# Changing an antibody Fv against a DUF2251 domain-containing protein

The target is a DUF2251 domain-containing protein from Bacteroidota.

Target sequence: MKMYIYEEEIFYPGKDIFIDSTADNENAVVFEDNEETGYFYAVERSDGLEILDALHIYNVKNIVDKDKPSTLKILWSEDESIALLSINDYYHAHFDFKSKAGYCRTGFPENGSWAKVKERELTDDLLESISKK

Starting antibody: VH: QVQLVQSGAEVKKPGASVKVSCKASGYTFTRHLINWVRQAPGQGLEWMGLINANSGDTNYAQKLQGRVTMTTDTSTSTAYMELRSLRSDDTAVYYCARNHHFSVLRYWGQGTLVTVSS VL: DIQMTQSPSSLSASVGDRVTITCKASQNILPLFGWYQQKPGKAPKRLIYSAILLSSGVPSRFSGSGSGTEFTLTISNLQPEDFATYYCQQAFSYPWTFGQGTKLEIK

A model of the two together, with the target as the first chain:
Amino acid sequence: MKMYIYEEEIFYPGKDIFIDSTADNENAVVFEDNEETGYFYAVERSDGLEILDALHIYNVKNIVDKDKPSTLKILWSEDESIALLSINDYYHAHFDFKSKAGYCRTGFPENGSWAKVKERELTDDLLESISKK
Amino acid sequence: QVQLVQSGAEVKKPGASVKVSCKASGYTFTRHLINWVRQAPGQGLEWMGLINANSGDTNYAQKLQGRVTMTTDTSTSTAYMELRSLRSDDTAVYYCARNHHFSVLRYWGQGTLVTVSS
Amino acid sequence: DIQMTQSPSSLSASVGDRVTITCKASQNILPLFGWYQQKPGKAPKRLIYSAILLSSGVPSRFSGSGSGTEFTLTISNLQPEDFATYYCQQAFSYPWTFGQGTKLEIK
Repeated sequence: MKMYIYEEEIFYPGKDIFIDSTADNENAVVFEDNEETGYFYAVERSDGLEILDALHIYNVKNIVDKDKPSTLKILWSEDESIALLSINDYYHAHFDFKSKAGYCRTGFPENGSWAKVKERELTDDLLESISKK
Repeated sequence: QVQLVQSGAEVKKPGASVKVSCKASGYTFTRHLINWVRQAPGQGLEWMGLINANSGDTNYAQKLQGRVTMTTDTSTSTAYMELRSLRSDDTAVYYCARNHHFSVLRYWGQGTLVTVSS
Repeated sequence: DIQMTQSPSSLSASVGDRVTITCKASQNILPLFGWYQQKPGKAPKRLIYSAILLSSGVPSRFSGSGSGTEFTLTISNLQPEDFATYYCQQAFSYPWTFGQGTKLEIK
């Protein structure tokens, strides 16, 4: 499956940032660093941004090298059913809007009502299966 | 060093309006949401609504829809909350508070007592 | 709207005690949740964010747990300064809602 970069930003972990990406089919994601955590969200654009799912990416207090810039990318599949989050070319999180699933490296938090898959850990095997589709 | 400093206490009669200010410092004002929360004497916390300082977009609590207006002045980094058609049960301490979009309220103003009495 | 049901509404405890306050959400809110402490005449102070993370400057005797629909604030080795009112809040969907509060009083 081919992935396309929709958003690319330079940021510093712990220096707040809010980056949204809305695909043409209205599937939408947000990355937010709120000075304390980094999270990747699946959202619905109705009367504002309603959260469908949330994936933990990092705690700012645990980041080494916060003074170095990081490159954030949000990628979408060609059919806009899959969103990927990359930081410094490392994939941290994945939403599948077709199967209603969210995965991140920490596996946190447990799925909410939107997500249909209870296993939350993003593995290299999962990423390989996406690229081969 | 994030600070939210609110305007002073006010006494109003029923039917009047009140406009509370909240001056922000120590962060980039246009990157954050300003929320308004009130607390009647001896009661819990009630969320009133928010404003996005960048876009000016608002989201109001349904029970206050039509009586409340929230605005910002980006040149002074100040948020405003105006409540119209005041009633005695609008007597409360009014707080401004800042959050990021998807987190609980981190920074709070000192509060503004609004007393509505005949 | 998401209802946040906080229990108990009040409790009495002694210095050195361990106390637990519970907040239940009417639906799954992920860990988009926090706890506040409020003393009379003061603004609320955030204790816990993201359900389990301790705010800077908050003593380690405070802890948060839970995700989904049930959340717990635990205060171990209760100190005189901990006698206050505690509120939970959800940050999952608007309107944002608070629990009704728990007044913690010294015995």

All structures and binding outcomes here come from computation, and none has been measured.

## Round 1: light 30 and light 50

Changing light leucine 30 to isoleucine and light serine 50 to isoleucine, numbered sequentially along each chain, leaves a much weaker predicted binder. In the template (the best design so far), light Leu30 in CDR-L1 rests against the target's Asp53 and Gly112, while light Ser50 in CDR-L2 only grazes its Thr37 and Tyr39. The variant cannot be placed reliably on the target, so its contacts are unknown. Isoleucine branches close to the backbone and may crowd either site. The starting design remains the template.

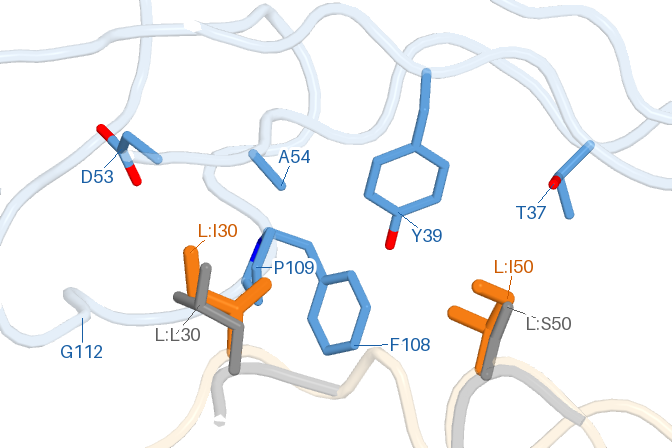
Light Leu30 to Ile and Ser50 to Ile near the target's Tyr39, Asp53 and Gly112, with old side chains gray, new ones orange and target residues blue. Throughout, dashed lines are the polar contacts of just the one model drawn; only those that persist from model to model count as bonds in the text.

## Round 2: heavy 102 and light 32

As for heavy phenylalanine 102 to tyrosine with light leucine 32 to arginine, the antibody is predicted to end up binding much worse. Heavy Phe102 in CDR-H3 lies on a largely hydrophobic patch formed by the target's strand residues Phe18, Val30, Tyr41, Leu49 and Ile51, and its backbone hydrogen-bonds to the target's Glu32. Light Leu32 touches the same Ile51. No dependable binding mode emerges, plausibly because burying a hydroxyl or a charge on a greasy surface is costly. Neither change is kept.

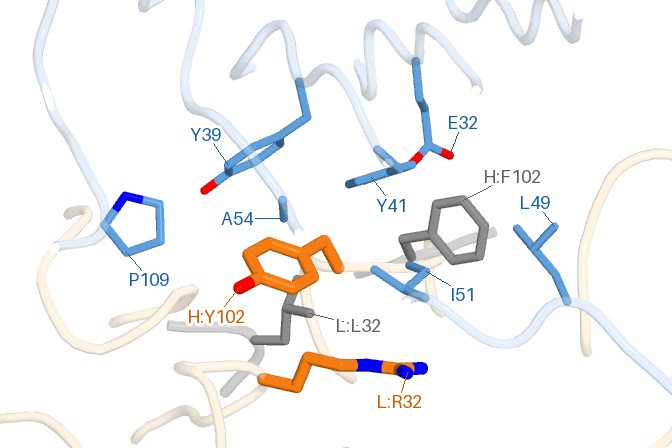
Heavy Phe102 to Tyr and light Leu32 to Arg, with the target's Tyr41, Leu49 and Ile51.

## Round 3: heavy 102 and light 32

Against the template, heavy phenylalanine 102 to asparagine with light leucine 32 to valine likely loses on predicted binding by a wide margin. Both original side chains reach the target's Ile51, and both replacements are shorter, with asparagine polar as well. The variant's position is too uncertain to read, but the pair may leave the hydrophobic patch poorly covered. The template stands.

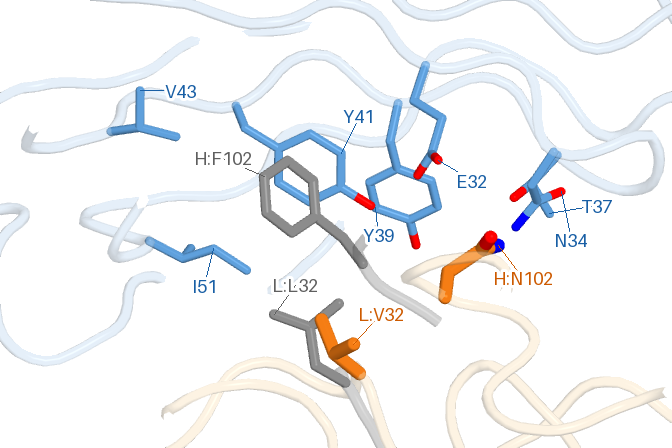
Heavy Phe102 to Asn and light Leu32 to Val, laid onto the earlier pose near the target's Tyr39, Tyr41 and Ile51.

## Round 4: heavy 102 and heavy 106

Changing heavy phenylalanine 102 to tyrosine and heavy arginine 106 to valine leaves a far weaker binder in the prediction. In the template, heavy Arg106 in CDR-H3 forms salt bridges with Glu35 and Glu36 on an acidic target loop. Valine cannot pair with those charges, and tyrosine again brings a hydroxyl to the hydrophobic patch. With no trustworthy complex to inspect, either could be responsible, and both are dropped.

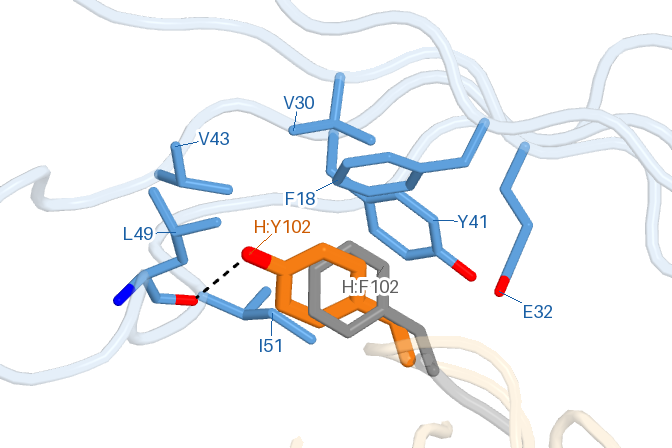
Heavy Phe102 to Tyr, with the target's Phe18, Val30, Tyr41, Leu49 and Ile51.

## Round 5: heavy 102 and light 30

As for heavy phenylalanine 102 to tyrosine with light leucine 30 to lysine, modelled binding ends up much worse. Lysine might seem a good partner for the target's Asp53, which light Leu30 touches, but the variant finds no convincing placement in which to check this. Tyrosine at heavy 102 has now fared badly with three different partners, which casts suspicion on it without isolating it. The template is unchanged.

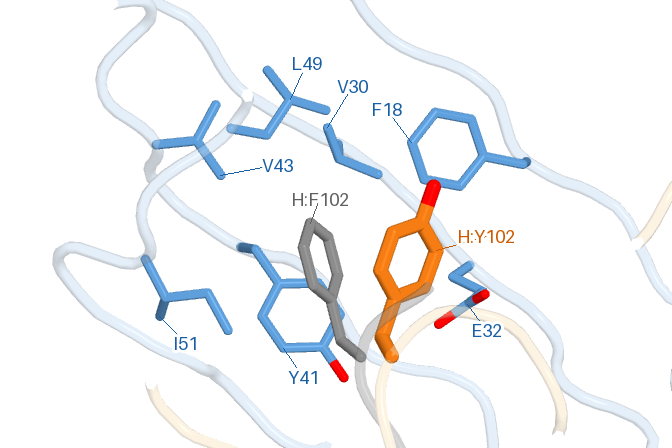
Heavy Phe102 to Tyr, laid onto the earlier pose among the target's Phe18, Val30, Tyr41 and Ile51.

## Round 6: heavy 100 and heavy 102

Against the template, heavy histidine 100 to threonine with heavy phenylalanine 102 to leucine likely loses heavily on computed binding. Heavy His100 in CDR-H3 links two target loops, hydrogen-bonding to Asp16 and the backbone of Asn34 while lying against Glu35. Threonine is probably too short to span them, and leucine is hydrophobic but lacks phenylalanine's broad, flat face. The variant's own contacts cannot be established, and it is set aside.

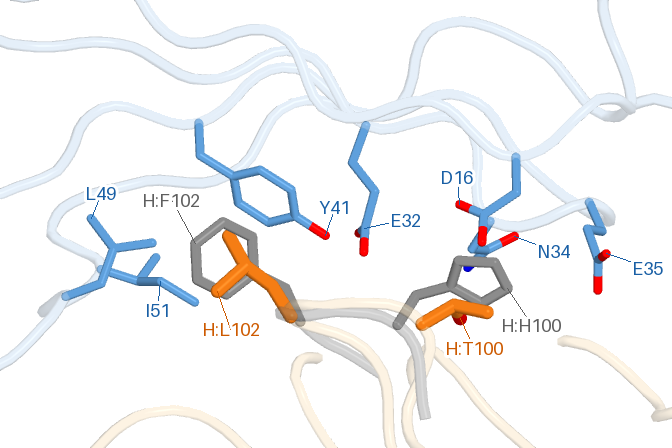
Heavy His100 to Thr and Phe102 to Leu, with the target's Asp16, Asn34, Tyr41 and Ile51.

## Round 7: heavy 100 and heavy 102

Changing heavy histidine 100 to glutamine and heavy phenylalanine 102 to isoleucine leaves a weaker predicted binder. Heavy Gln100 keeps the hydrogen bond to the target's Asp16 and touches its Glu32 and Asn34, but loses the bond to the Asn34 backbone. Heavy Ile102 leaves the hydrophobic patch to lie against the target's Tyr39, and its backbone now bonds to Tyr41 instead of Glu32.

The neighbours rearrange too. Heavy His101 moves onto the target's Tyr41 and Ile51, giving up its own backbone bond to Glu32. Heavy Ser103 gains a bond to the target's Asn34, and light Leu30 loses hold of its Asp53 and Gly112. The new contacts apparently do not repay the shift of CDR-H3, and the template stays.

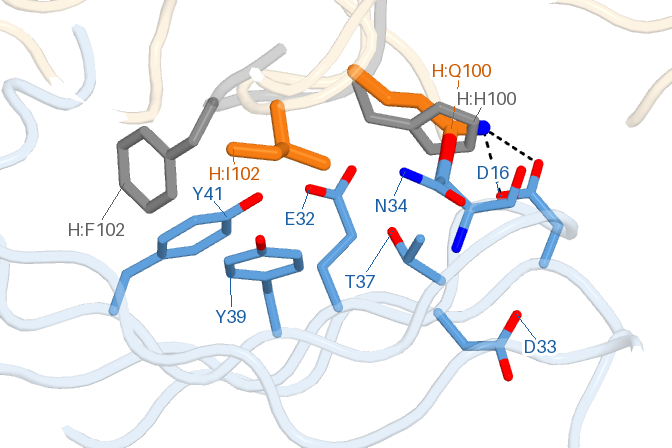
Heavy His100 to Gln and Phe102 to Ile, with the old binder laid onto the new pose near the target's Asp16, Glu32, Tyr39 and Tyr41.

## Round 8: light 30 and light 49

As for light leucine 30 to histidine with light tyrosine 49 to phenylalanine, the antibody is expected to bind far worse. Histidine puts a polar ring where leucine meets the target's Asp53 and Gly112. Light Tyr49, a framework residue lying against the target's Glu36, loses only its hydroxyl. The complex is too uncertain to show which matters, although every replacement of light Leu30 has come with a large predicted loss. Both changes are discarded.

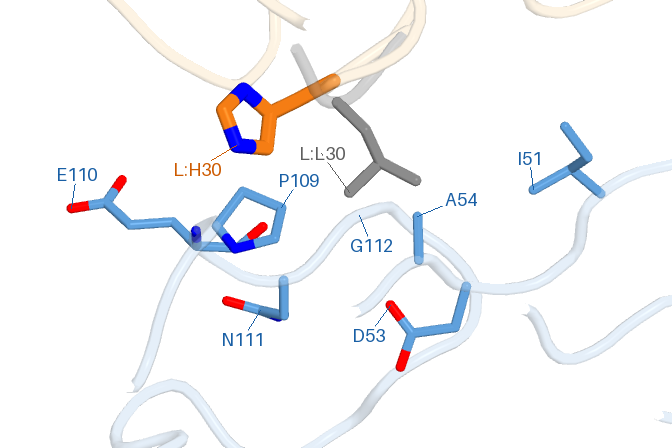
Light Leu30 to His, with the target's Asp53, Ala54, Pro109 and Gly112.

## Round 9: heavy 103 and heavy 106

Against the template, heavy serine 103 to tyrosine with heavy arginine 106 to threonine likely loses a great deal of predicted binding. Heavy Ser103 just brushes the target's Asn34, and a large ring may not fit there. Threonine, like valine earlier, removes the charge that pairs with the target's Glu35 and Glu36. No credible arrangement is found to test either idea, so the template holds.

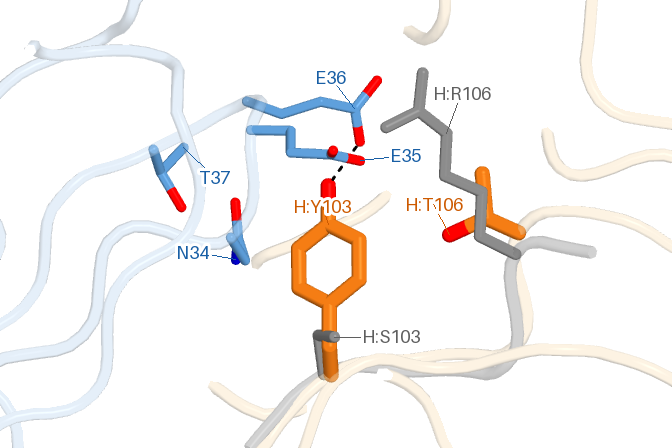
Heavy Ser103 to Tyr and Arg106 to Thr, beside the target's Asn34, Glu35 and Glu36.

## Round 10: heavy 32 and heavy 102

Changing heavy histidine 32 to tyrosine and heavy phenylalanine 102 to leucine leaves a much weaker binder, as modelled. Heavy His32 in CDR-H1 hydrogen-bonds to the target's Asp16, and the longer tyrosine may be unable to match that geometry. Leucine again removes the ring from the hydrophobic patch. The way this variant sits is unresolved, and neither change carries forward.

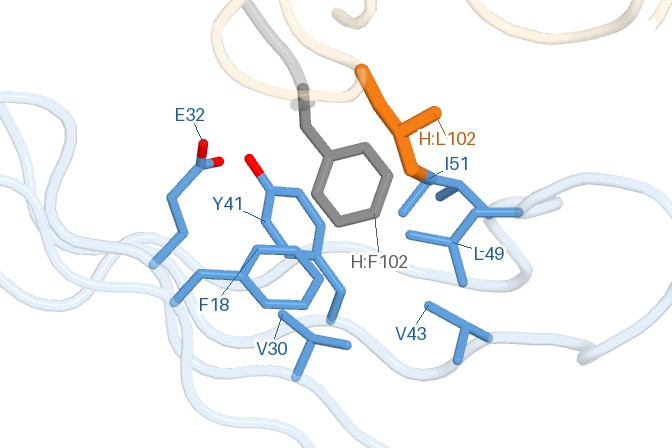
Heavy Phe102 to Leu, with the target's Phe18, Val30, Tyr41, Leu49 and Ile51.

## Round 11: heavy 107 and light 31

As for heavy tyrosine 107 to alanine with light proline 31 to phenylalanine, predicted binding ends up worse. Heavy Tyr107 has only a glancing contact with the target's Glu35, and alanine has no lasting one. Light Pro31 in CDR-L1 touches the target's Phe108 and Pro109; phenylalanine keeps these and adds Tyr39, Ala54 and Leu55. Light Asn28 and Leu30 also reach the target's Ser113, and light Ser50 bonds to its Tyr39.

These richer contacts do not explain the loss. Perhaps heavy Tyr107 supports CDR-H3 from within the antibody. The template is retained.

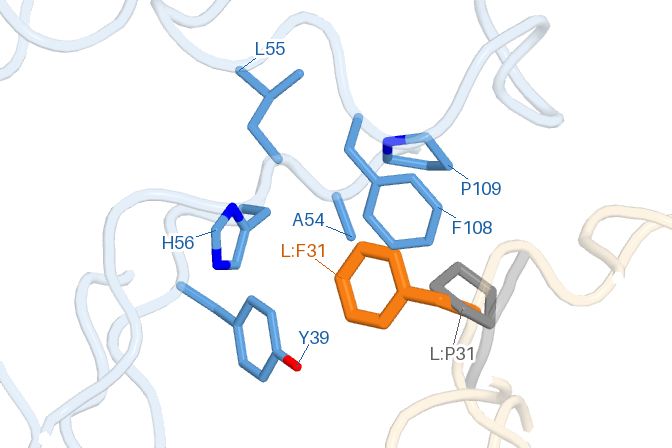
Light Pro31 to Phe, with the target's Tyr39, Ala54, Leu55, Phe108 and Pro109.

## Round 12: heavy 31 and light 31

Against the template, heavy arginine 31 to lysine with light proline 31 to aspartate likely wins on predicted binding, and by a large margin. Heavy Arg31 in CDR-H1 hardly reaches the target's Asp16, whereas lysine forms a salt bridge with it and hydrogen-bonds to its backbone. Light Asp31 keeps proline's contacts with the target's Phe108 and Pro109 and adds hydrogen bonds to its Tyr39 and His56. Nearby, light Leu30 gains the target's Pro109, and light Leu32 gains its Tyr39 and Tyr41.

A short carboxylate seems well suited to the target's tyrosine hydroxyl and histidine ring, polar groups that neither proline nor phenylalanine can satisfy in this way. The two changes share the credit, and both enter the new template.

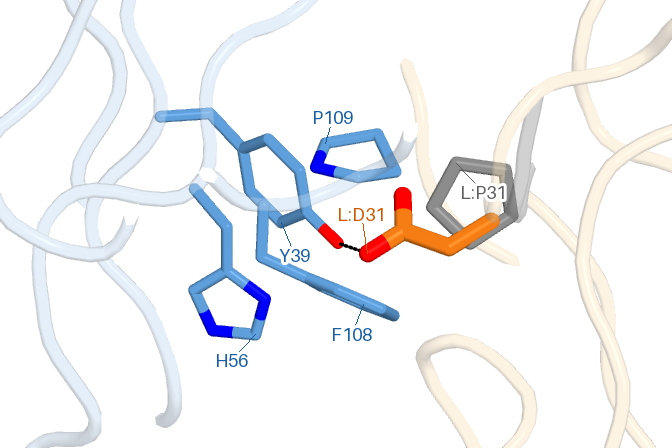
Light Pro31 to Asp, with the target's Tyr39, His56, Phe108 and Pro109.

## Round 13: heavy 31 and light 50

Changing heavy lysine 31 to arginine and light serine 50 to tyrosine leaves a weaker predicted binder. Arginine now makes the same bonds to the target's Asp16 as lysine, so those bonds do not require lysine. Light Ser50 hydrogen-bonds to the target's Tyr39 in the template, while tyrosine lies against Thr37 and Tyr39 and bonds to Tyr41 instead.

Light Ile52 gains a contact with the target's Phe108. However, heavy Phe102 loses its backbone bond to the target's Glu32, light Leu32 loses the target's Tyr39, and light Tyr49 loses its Thr37. This suggests that the bulky ring displaces its neighbours, though it is not tested alone. The round 12 template stays.

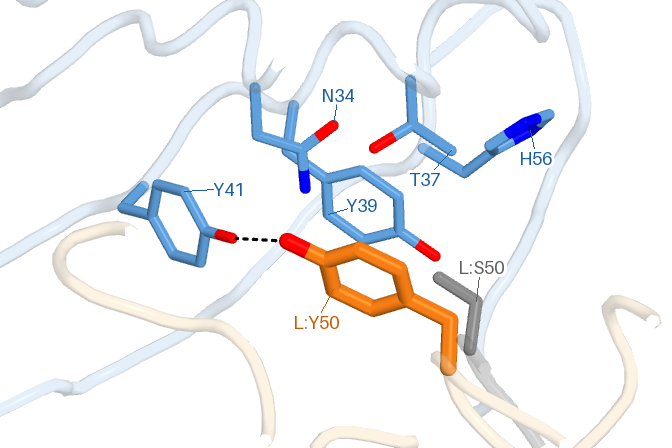
Light Ser50 to Tyr, with the target's Thr37, Tyr39 and Tyr41.

## Round 14: heavy 98 and light 54

As for heavy arginine 98 to asparagine with light leucine 54 to tyrosine, the antibody is computed to bind worse. Heavy Arg98, at the base of CDR-H3, forms a salt bridge with the target's Glu35, which the short, neutral asparagine does not reach. Light Leu54 in CDR-L2 only skims the target's Lys61, and tyrosine makes no stable contact. The lost salt bridge is the likelier cause. Neither change is adopted.

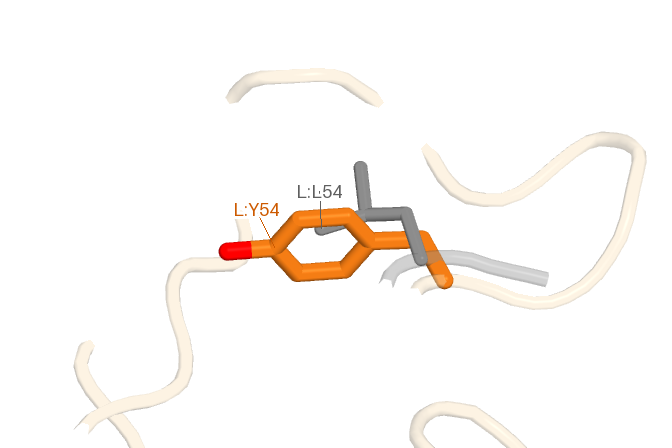
Light Leu54 to Tyr, with no target residue close enough to be drawn.

## Round 15: heavy 99 and light 52

Against the template, heavy asparagine 99 to threonine with light isoleucine 52 to threonine likely wins on predicted binding. Neither position, in CDR-H3 and CDR-L2 respectively, holds a steady contact with the target before or after, so contacts cannot account for the gain. An effect on loop shape is possible. Both changes are kept.

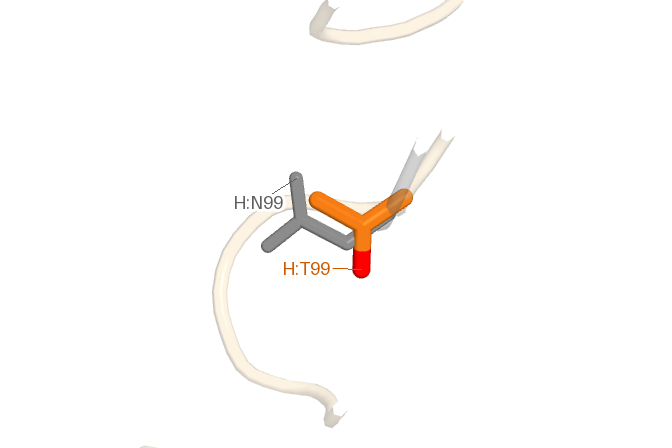
Heavy Asn99 to Thr, with no target residue near enough to be shown.

## The best design

The round 15 design is the best overall, combining heavy Lys31 and Thr99 with light Asp31 and Thr52. It is predicted to bind far better than the starting antibody, with a confidently modelled interface.

Final antibody: VH: QVQLVQSGAEVKKPGASVKVSCKASGYTFTKHLINWVRQAPGQGLEWMGLINANSGDTNYAQKLQGRVTMTTDTSTSTAYMELRSLRSDDTAVYYCARTHHFSVLRYWGQGTLVTVSS VL: DIQMTQSPSSLSASVGDRVTITCKASQNILDLFGWYQQKPGKAPKRLIYSATLLSSGVPSRFSGSGSGTEFTLTISNLQPEDFATYYCQQAFSYPWTFGQGTKLEIK

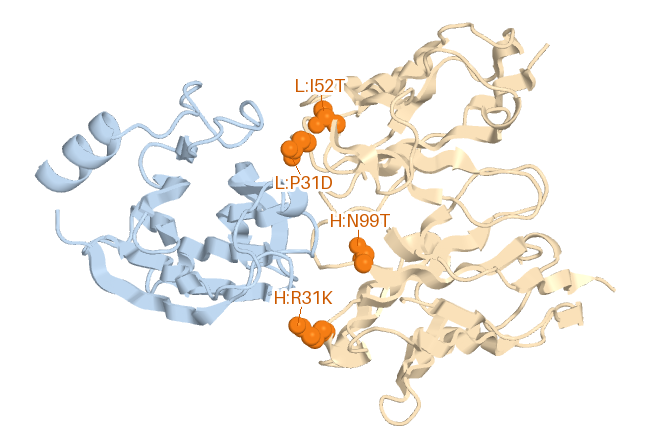
The whole final complex, with the target pale blue, the antibody pale orange and the side chains that differ from the start as orange spheres.

## What this target wants from a binder

The predictions favor phenylalanine at heavy 102, covering the target's Val30, Tyr41, Leu49 and Ile51, with its backbone and that of heavy His101 bonded to the target's Glu32. Light Leu32 and Phe92 add hydrophobic contact beside it, and light Leu30 lies against the target's Asp53, Ala54 and Pro109.

At the target's acidic loops, they favor positive charges and hydrogen-bond donors. Heavy Lys31, His32 and His100 meet the target's Asp16, heavy Arg98 pairs with its Glu35, and heavy Arg106 and light Arg46 pair with its Glu36. Near the target's Tyr39 and His56, they favor small polar side chains: aspartate at light 31 and serine at light 50. Threonines at heavy 99 and light 52 are favored together, for reasons the contacts do not reveal.

The predictions argue against replacing heavy Phe102 or His100 or light Leu30 or Leu32, neutralizing heavy Arg98 or Arg106, and adding bulk at light 50. Every change is tested as part of a pair, so these preferences for individual positions remain inferences.